User: The target is the Clostridium immunity protein Imm6: MIIKLDGICENGKAAVALIMSEITLNSIEQHNTEYKFCRDAIDMCWEWLEGGNVNKYEICSLIANDNKCLADITSNTEDDKLGNKYGTIMISVSYVAWQAYNKENNYHYPQYLEIIDDEYLVELIKDLIEIDKFITEEI

The starting antibody Fv, numbered sequentially along each chain: VH: EVQLVESGGGLVQPGGSLRLSCAASGFTLSSNLMHWVRQAPGKGLEWVASINTKTGSTSYADSVKGRFTISADTSKNTAYLQMNSLRAEDTAVYYCARFFIRTPGFGNAIGYWGQGTLVTVSS VL: DIQMTQSPSSLSASVGDRVTITCRASQSIYGFLAWYQQKPGKAPKLLIYSARFLQSGVPSRFSGSRSGTDFTLTISSLQPEDFATYYCQQTFEYPFTFGQGTKVEIK

Predicted structure:
């Protein structure tokens, strides 16, 4: 499948990433111990996108920091299916962080953002389409 | 299919120069983080250099900084390693490598390796 | 620079044995760690990325785990084709350092 993002503005691409994270979060049980952190992380990214008082460093702190972060949650989750879901949310948040740097014309990224580009977003969309397609075909 | 093919290795005297090429196919080089990794005979792996082909940003291991230059020509879908002032300790198999791009787990690893090209620096 | 201390440097085990290889990072790298397998005369092959995610086509007997800065590659039931050298690599910040390698020999 070929997915093209031509004609979508950069804010629109960030919104697509956040929509993918919303779909992923909706598949995680709300009683899950990491659900609230993921919810809060996605909300902070929406606030940035909507012009709120959130900067690129605060978005990066959701990905990697010494307290609580998506990189730790993802790598410490033993259930592969749930770990993949946290990883998807981490990819979405990472894409938003990357866009936040680009919006300021700041290309001195943290090293873990250097692999982020629009193909990362395309791969995210492909993975969620395959999950939805599989579920639909089983019904 | 993603494929990386190194070339340009050979025998060179200390102080000499070589240019290694990495021809890529199955993907477009223009938005990639490309690497050179080397392995001296009987030794472990050592990261050498990286280039972000979108931004042109480069990084080098301290052991090669100032002597080696990584570059890319996106019109030829090829990455290069220019090696100057070669030393005996630069003797190694040199691998071209591409960061793995996948969404589960975010792909922070080298998923694609070339076959390697041998560089021998000897009198 | 982040140092990756890999152990043991070599080991011998029988087919069917559980094998454990460890890497310790000198500072936090979160989950940015990969495991590679290299057979003699061949390029390395990715086994595990992001500390615990199995690369496509890699047998399920391979697994990765993390506890803080300690990372573990486990082979649950060693097979003859698992004779190789194994490397960890941190991918959190430049330089992307490798562990020194672990040679696994089949008894």
């Amino acid at each position: 499948m070929i997915i093209k993002l031509d004609g979508i503005c950069e804010n629109g691409k960030a919104a697509v990433a956040l929509i993918m994270s919303e779909i992923t979060l909706n598949s995680i049980e709300q009683h899950n111990t990491e659900y609230k952190f993921c919810r809060d992380a996605i909300d902070m990214c929406w606030e940035w996108l909507e012009g709120g008082n959130v900067n690129k460093y605060e978005i990066c702190s959701l990905i990697a920091n010494d307290n609580k972060c998506l990189a730790d949650i993802t790598s410490n989750t033993e259930d592969d299916k749930l770990g993949n879901k946290y990883g998807t949310i981490m990819i979405s948040v990472s894409y938003v962080a990357w866009q936040a740097y680009n919006k300021e014309n700041n290309y001195h990224y943290p090293q873990y953002l250097e692999i982020i580009d629009d193909e990362y977003l395309v791969e995210l969309i492909k993975d969620l389409i395959e999950i939805d397609k599989f579920i639909t075909e089983e019904i | 299919e993603v494929q990386l093919v190194e070339s340009g290795g050979g025998l060179v005297q200390p102080g000499g120069s070589l240019r290694l090429s990495c021809a890529a196919s199955g993907f477009t080089l223009s938005s990639n983080l490309m690497h050179w990794v080397r392995q001296a005979p009987g030794k472990g792996l050592e990261w050498v250099a990286s280039i972000n082909t979108k931004t042109g940003s480069t990084s080098y291991a301290d052991s090669v900084k100032g002597r080696f230059t990584i570059s890319a020509d996106t019109s030829k879908n090829t990455a290069y390693l220019q090696m100057n002032s070669l030393r005996a300790e630069d003797t190694a198999v040199y691998y071209c490598a591409r960061f793995f791009i996948r969404t589960p787990g975010f792909g922070n690893a080298i998923g694609y390796w070339g076959q390697g090209t041998l560089v021998t620096v000897s009198s | 620079d982040i140092q990756m201390t890999q152990s043991p440097s070599s080991l011998s085990a029988s087919v069917g044995d559980r094998v454990t290889i460890t890497c310790r990072a000198s500072q936090s790298i979160y989950g940015f760690l990969a495991w590679y397998q290299q057979k003699p005369g061949k390029a390395p092959k990715l086994l595990i990325y992001s500390a615990r995610f199995l690369q496509s086509g890699v047998p399920s007997r391979f697994s990765g785990s993390r506890s803080g800065t300690d990372f573990t590659l486990t082979i649950s039931s060693l097979q003859p084709e698992d004779f190789a050298t194994y490397y960890c690599q941190q991918t959190f910040e430049y330089p992307f350092t490798f562990g020194q390698g672990t040679k696994v020999e089949i008894k």

Advisor: All structures and binding outcomes here are predictions, with no measurements behind them.

User: The first design has heavy-chain serine in place of Leu29, histidine in place of Asn32, arginine in place of Ser57 and tyrosine in place of Phe99. Ser57 grazes target Glu114, Phe99 rests on target Ile115, and the others lack steady contacts. What happens?

Advisor: Predicted binding is stronger, making this the running best. Arg57 forms a salt bridge with target Glu114 and hydrogen-bonds to the target's Tyr109 backbone. His32 bonds to target Asp117, Ser29 meets target Glu119, and Tyr99 stays on Ile115. Polar partners probably suit this acidic patch, though no single swap can take the credit.

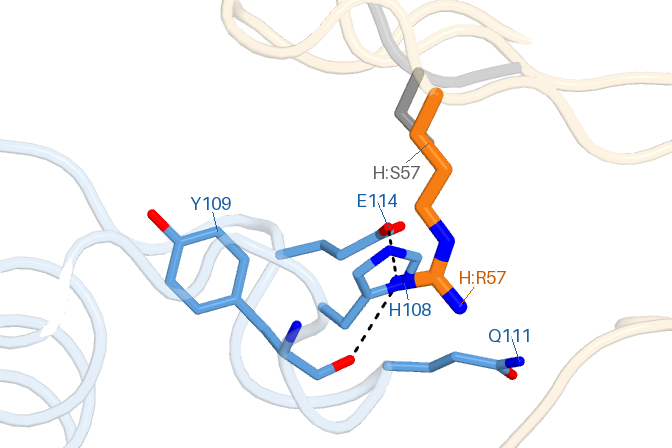
Heavy-chain arginine (orange) in place of Ser57 (gray), with target residues including Tyr109 and Glu114 in blue. Each close-up shows one of several predicted models, with close polar atoms joined by dashes; the text goes by what most predictions agree on, which may be fewer bonds.

User: What about heavy-chain asparagine in place of Arg102, with light-chain tyrosine in place of Phe53 and leucine in place of Phe96? On the target, Arg102 touches Glu123, Phe53 covers Thr74, Gly83 and Asn84, and Phe96 skims Gln111.

Advisor: The set is predicted to be harmless but no improvement, so the running best stands. Leu96 settles against target Gln111, while Tyr53 keeps only target Thr74 and Asn102 makes faint contact. Gains and losses may cancel.

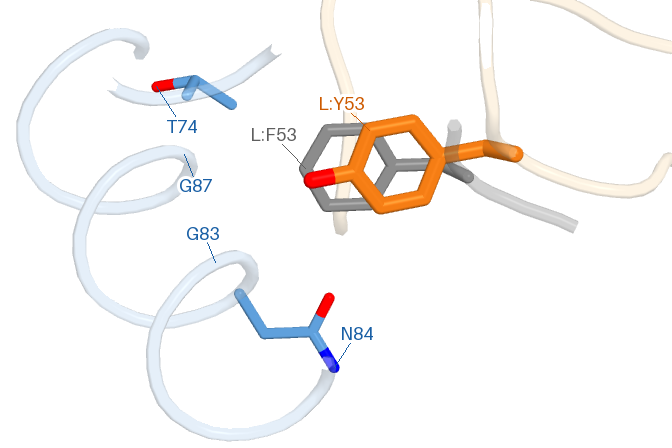
Light-chain tyrosine in place of Phe53, beside target Thr74, Gly83 and Asn84.

User: And heavy-chain lysine in place of Asn52, which brushes target Glu114, with histidine in place of Pro104, which lies against target Asn84?

Advisor: It scores level with the running best and is not kept. Lys52 bonds to the Glu114 backbone and His104 retains Asn84. Heavy-chain Phe106 loses several target contacts while gaining Ala71, perhaps offsetting the new bond.

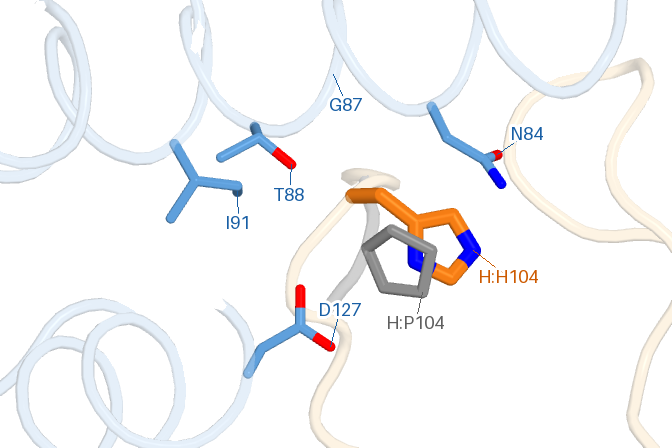
Heavy-chain histidine in place of Pro104, near target Asn84, Gly87 and Thr88.

User: Next is heavy-chain phenylalanine in place of Arg102, with light-chain asparagine in place of Gly31. Arg102 contacts target Glu123, and Gly31 just reaches target Ala71 and Ser75.

Advisor: Predicted binding is weaker. Asn31 fits against both target residues and bonds to the Ala71 backbone, but light-chain Phe32 loses Ala71, and Phe102 finds no steady partner. Crowding, or losing a positive charge near Glu123, could be responsible.

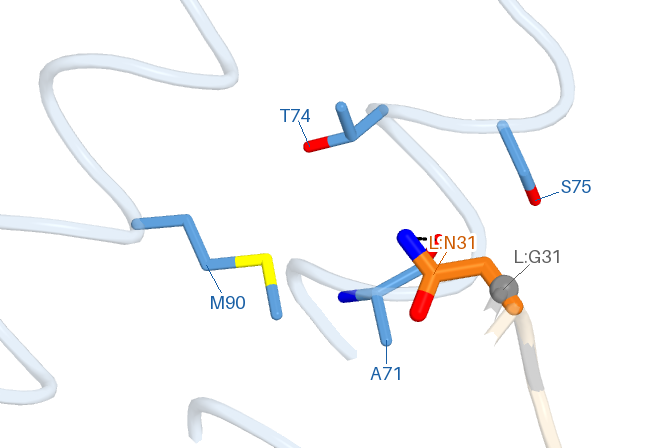
Light-chain asparagine in place of Gly31, beside target Ala71 and Ser75.

User: How about heavy-chain arginine in place of Asn52, plus light-chain alanine in place of Ser28, aspartate in place of Tyr30 and tyrosine in place of Phe96? Tyr30 lies on target Ala64, Asn65 and Cys69 and bonds to Asp66. The others graze target Glu114, Asp66 and Gln111, respectively.

Advisor: This design is far less likely to bind, by the model, and cannot be placed reliably. Asp30 plausibly sacrifices ring packing and repels target Asp66, but the other swaps may contribute.

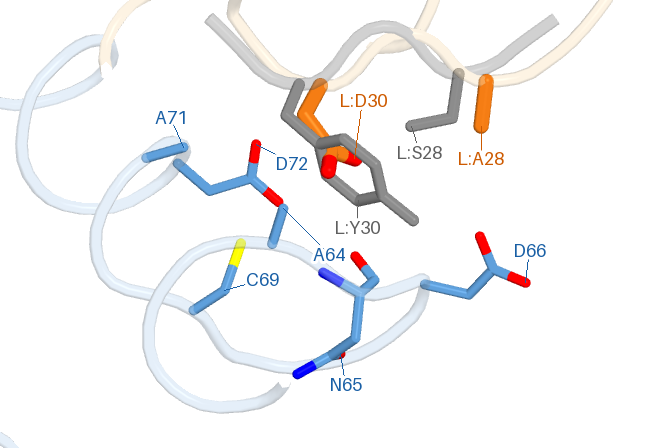
Light-chain aspartate in place of Tyr30 and alanine in place of Ser28, near target Ala64, Asn65 and Asp66.

User: What of heavy-chain isoleucine in place of Phe100, which has no steady contact, and tyrosine in place of Pro104, which touches target Asn84?

Advisor: The calculation favors the pair, giving a new running best. Tyr104 spans target Asn84 and Gly87, Ile100 brushes target Tyr120, and heavy-chain Tyr99 gains a bond to the target's Ile115 backbone. The helix probably leaves room for a broad ring at Gly87, although neither swap is tested alone.

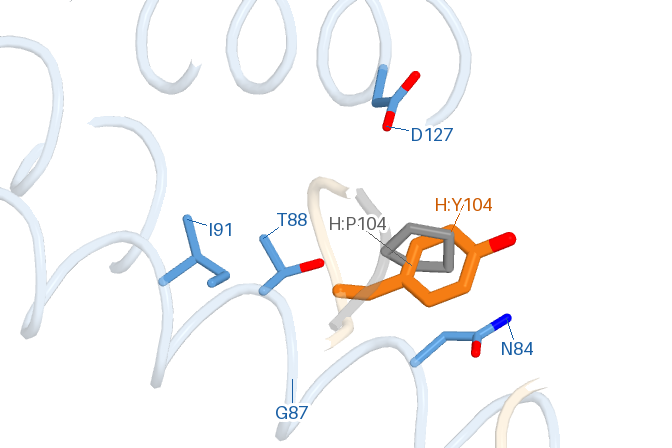
Heavy-chain tyrosine in place of Pro104, beside target Asn84 and Gly87.

User: Now take heavy-chain lysine in place of Leu33, with light-chain phenylalanine in place of Arg52 and glutamine in place of Glu93. On the target, Leu33 contacts Glu114 and Ile115, and Glu93 skims Gln111. Arg52 touches Ser75, bonds to the Thr77 backbone and pairs with Asp80.

Advisor: It scores far below the running best, with no trustworthy arrangement. Phenylalanine cannot replace the salt bridge, and lysine may be a poor neighbor for nonpolar Ile115.

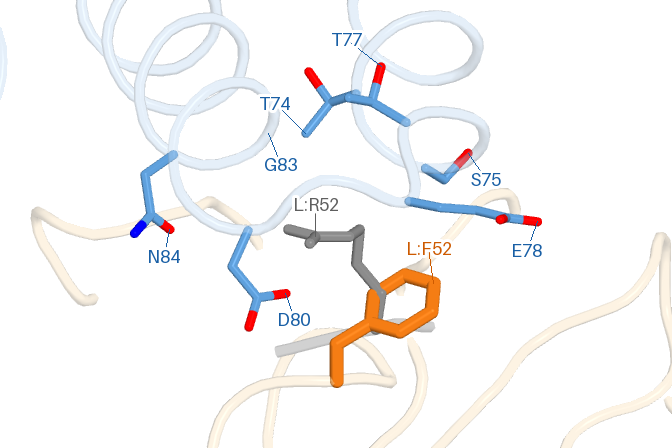
Light-chain phenylalanine in place of Arg52, near target Ser75, Thr77 and Asp80.

User: Suppose the heavy chain has isoleucine in place of Leu33, which sits on target Glu114 and Ile115, and proline in place of Ile101, which sits on target Tyr120?

Advisor: Predicted binding is about unchanged, and neither swap is kept. Ile33 preserves both contacts, as suits a similar hydrophobic side chain. Pro101 lets go of Tyr120, but heavy-chain Arg102 picks it up, possibly compensating.

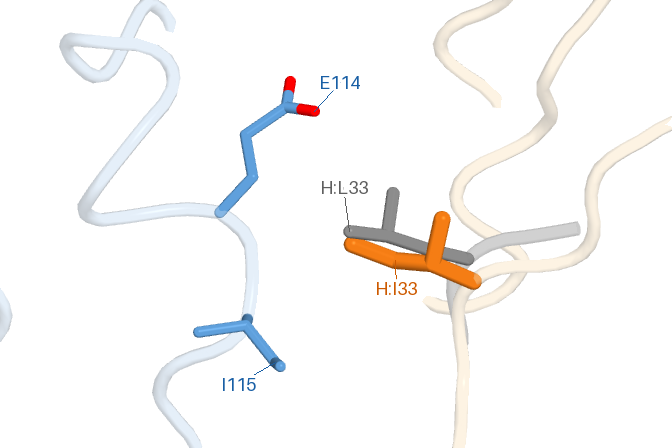
Heavy-chain isoleucine in place of Leu33, beside target Glu114 and Ile115.

User: And heavy-chain aspartate in place of Arg57, with light-chain tyrosine in place of Phe32 and glutamate in place of Ser50? On the target, Arg57 holds Tyr109 and Glu114, Phe32 meets Met90 and Tyr112, and Ser50 grazes Ser75.

Advisor: The combination is predicted to be very harmful. Asp57 loses the salt bridge and backbone bond, merely brushing target Tyr107. Tyr32 trades Met90 for target Ala71, and Glu50 makes little contact. Adding two negative charges against an acidic target is a likely cause.

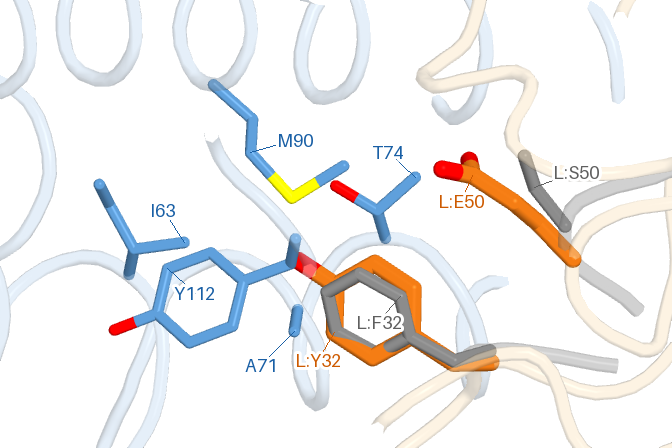
Light-chain tyrosine in place of Phe32 and glutamate in place of Ser50, near target Ala71, Met90 and Tyr112.

User: What about heavy-chain alanine in place of Gly111, which has no steady contact, and light-chain asparagine in place of Ala51, which skims target Ser75?

Advisor: The model rates it about as likely to bind, so the running best stays. Asn51 touches Ser75 and bonds to its backbone, while Ala111 gains no partner. The bond may only repay the cost of displacing water.

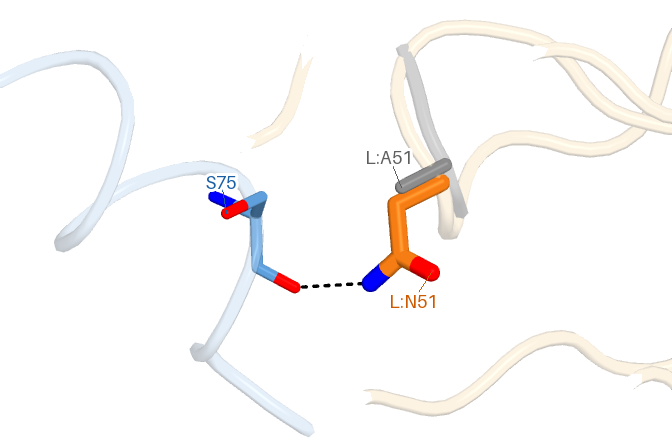
Light-chain asparagine in place of Ala51, beside target Ser75.

User: Next come heavy-chain lysine in place of Leu33 and methionine in place of Ile101, with light-chain serine in place of Tyr94. On the target, Leu33 touches Glu114 and Ile115, Ile101 touches Tyr120, and Tyr94 bonds to Gln111 and Glu114.

Advisor: Predicted binding is much weaker. Lys33 gains a salt bridge to Glu114 but leaves Ile115, Met101 keeps Tyr120, and Ser94 bonds only to Gln111. Heavy-chain His32 also leaves Ile115, and heavy-chain Lys54 loses its salt bridge to target Asp117. One new charge pair apparently cannot cover these losses.

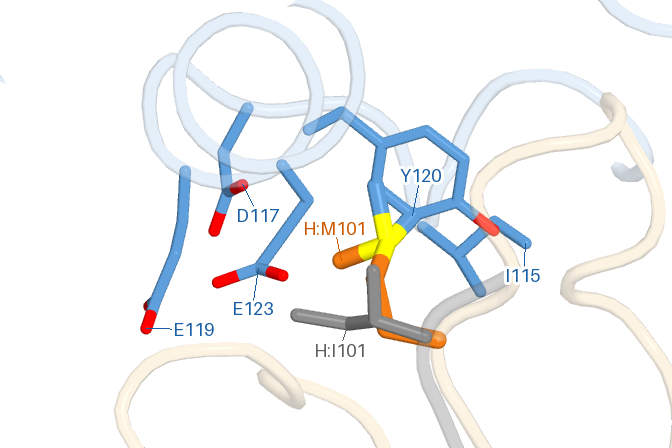
Heavy-chain methionine in place of Ile101, near target Glu119, Tyr120 and Glu123.

User: How does heavy-chain asparagine in place of Leu33 fare, with light-chain methionine in place of Phe32 and histidine in place of Glu93? On the target, Leu33 meets Glu114 and Ile115, Phe32 meets Met90 and Tyr112, and Glu93 grazes Gln111.

Advisor: The calculation strongly disfavors it and yields no dependable contacts. Hydrophobic packing may suffer on both chains at once.

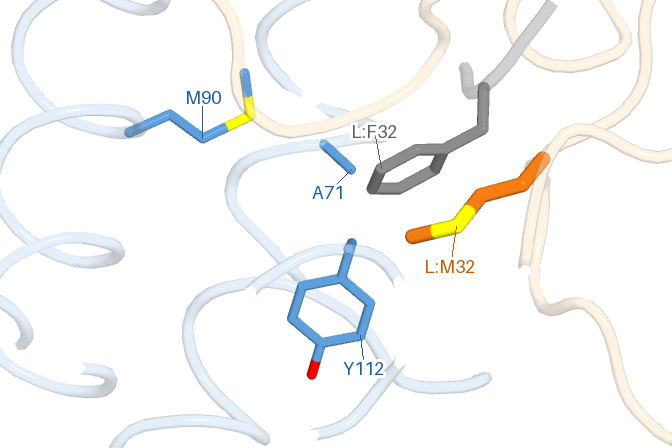
Light-chain methionine in place of Phe32, near target Ala71, Met90 and Tyr112.

User: Consider heavy-chain arginine in place of Ser29 and leucine in place of Arg102, with light-chain tryptophan in place of Gly31 and isoleucine in place of Glu93. Ser29 contacts target Glu119. The others touch the target lightly: Arg102 now at Ile91 and Tyr120, Gly31 at Ala71 and Ser75, Glu93 at Gln111.

Advisor: This scores far below the running best, and its placement is uncertain. Tryptophan may not fit where glycine sits, though four simultaneous swaps leave the cause open.

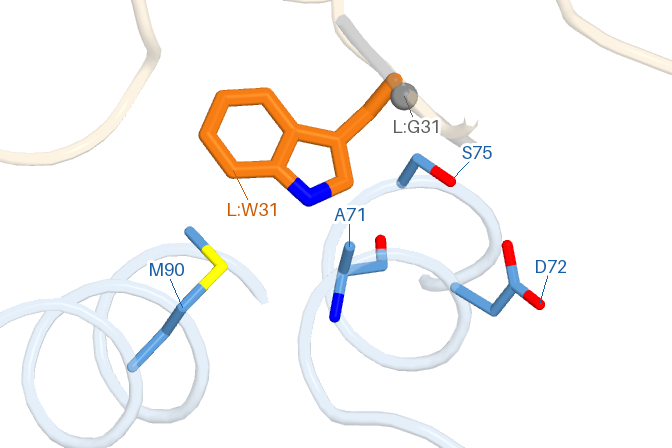
Light-chain tryptophan in place of Gly31, near target Ala71, Asp72 and Ser75.

User: And heavy-chain leucine in place of Ile110, with light-chain asparagine in place of Ala51 and serine in place of Thr91? Ala51 brushes target Ser75, and the others lack steady contacts.

Advisor: These swaps are predicted to be helpful and join the running best. Asn51 again bonds to the Ser75 backbone, Ser91 grazes target Gln111, and Leu110 has no steady partner. The earlier design with Asn51 shows no gain, so the contacts alone do not explain this one.

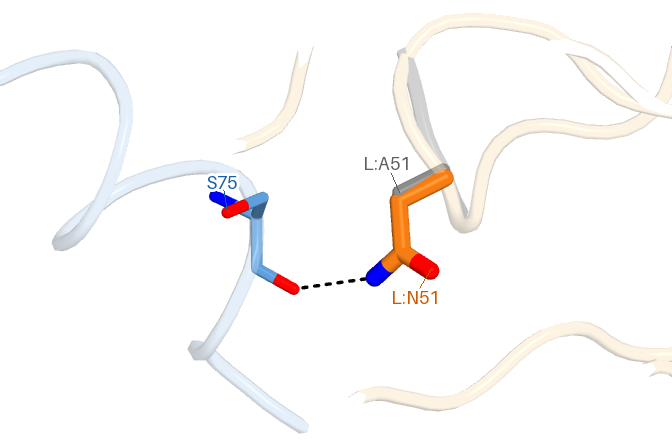
Light-chain asparagine in place of Ala51, next to target Ser75.

User: Which design is best overall, and what does this target want?

Advisor: That last design, whose predicted binding is far stronger than the starting antibody's: VH: EVQLVESGGGLVQPGGSLRLSCAASGFTSSSHLMHWVRQAPGKGLEWVASINTKTGRTSYADSVKGRFTISADTSKNTAYLQMNSLRAEDTAVYYCARYIIRTYGFGNALGYWGQGTLVTVSS VL: DIQMTQSPSSLSASVGDRVTITCRASQSIYGFLAWYQQKPGKAPKLLIYSNRFLQSGVPSRFSGSRSGTDFTLTISSLQPEDFATYYCQQSFEYPFTFGQGTKVEIK

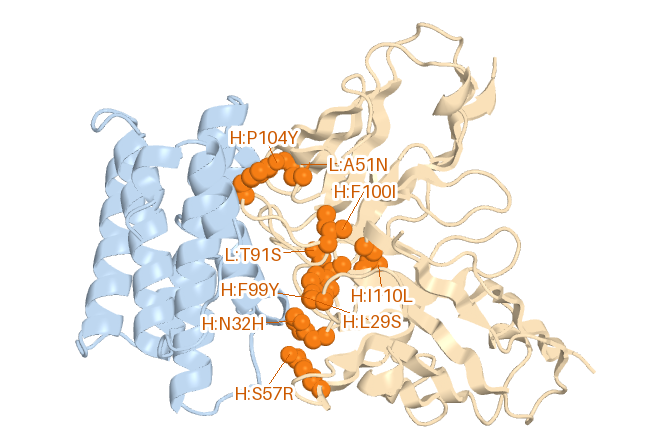
The final complex, with the target pale blue, the binder pale orange and side chains that differ from the start as orange spheres.

The predictions favor positive or polar partners for the target's acids: heavy-chain Arg57 at Glu114, His32 and Lys54 at Asp117 and Ser29 at Glu119, plus light-chain Arg52 at Asp80 and Arg66 at Asp72.

They also favor leucine or isoleucine at heavy-chain position 33, against target Ile115, and aromatic rings across the interface. Heavy-chain Tyr104 and Phe106 lie on the target's helices, while light-chain Tyr30, Phe32 and Tyr94 meet target Asp66, Tyr112 and Glu114, respectively.

Disfavored designs add negative charge near the target's acids, make heavy-chain position 33 polar, enlarge light-chain Gly31, or replace light-chain Arg52, Glu93 or those three light-chain rings. Each warning comes from combined swaps, so individual blame remains an inference.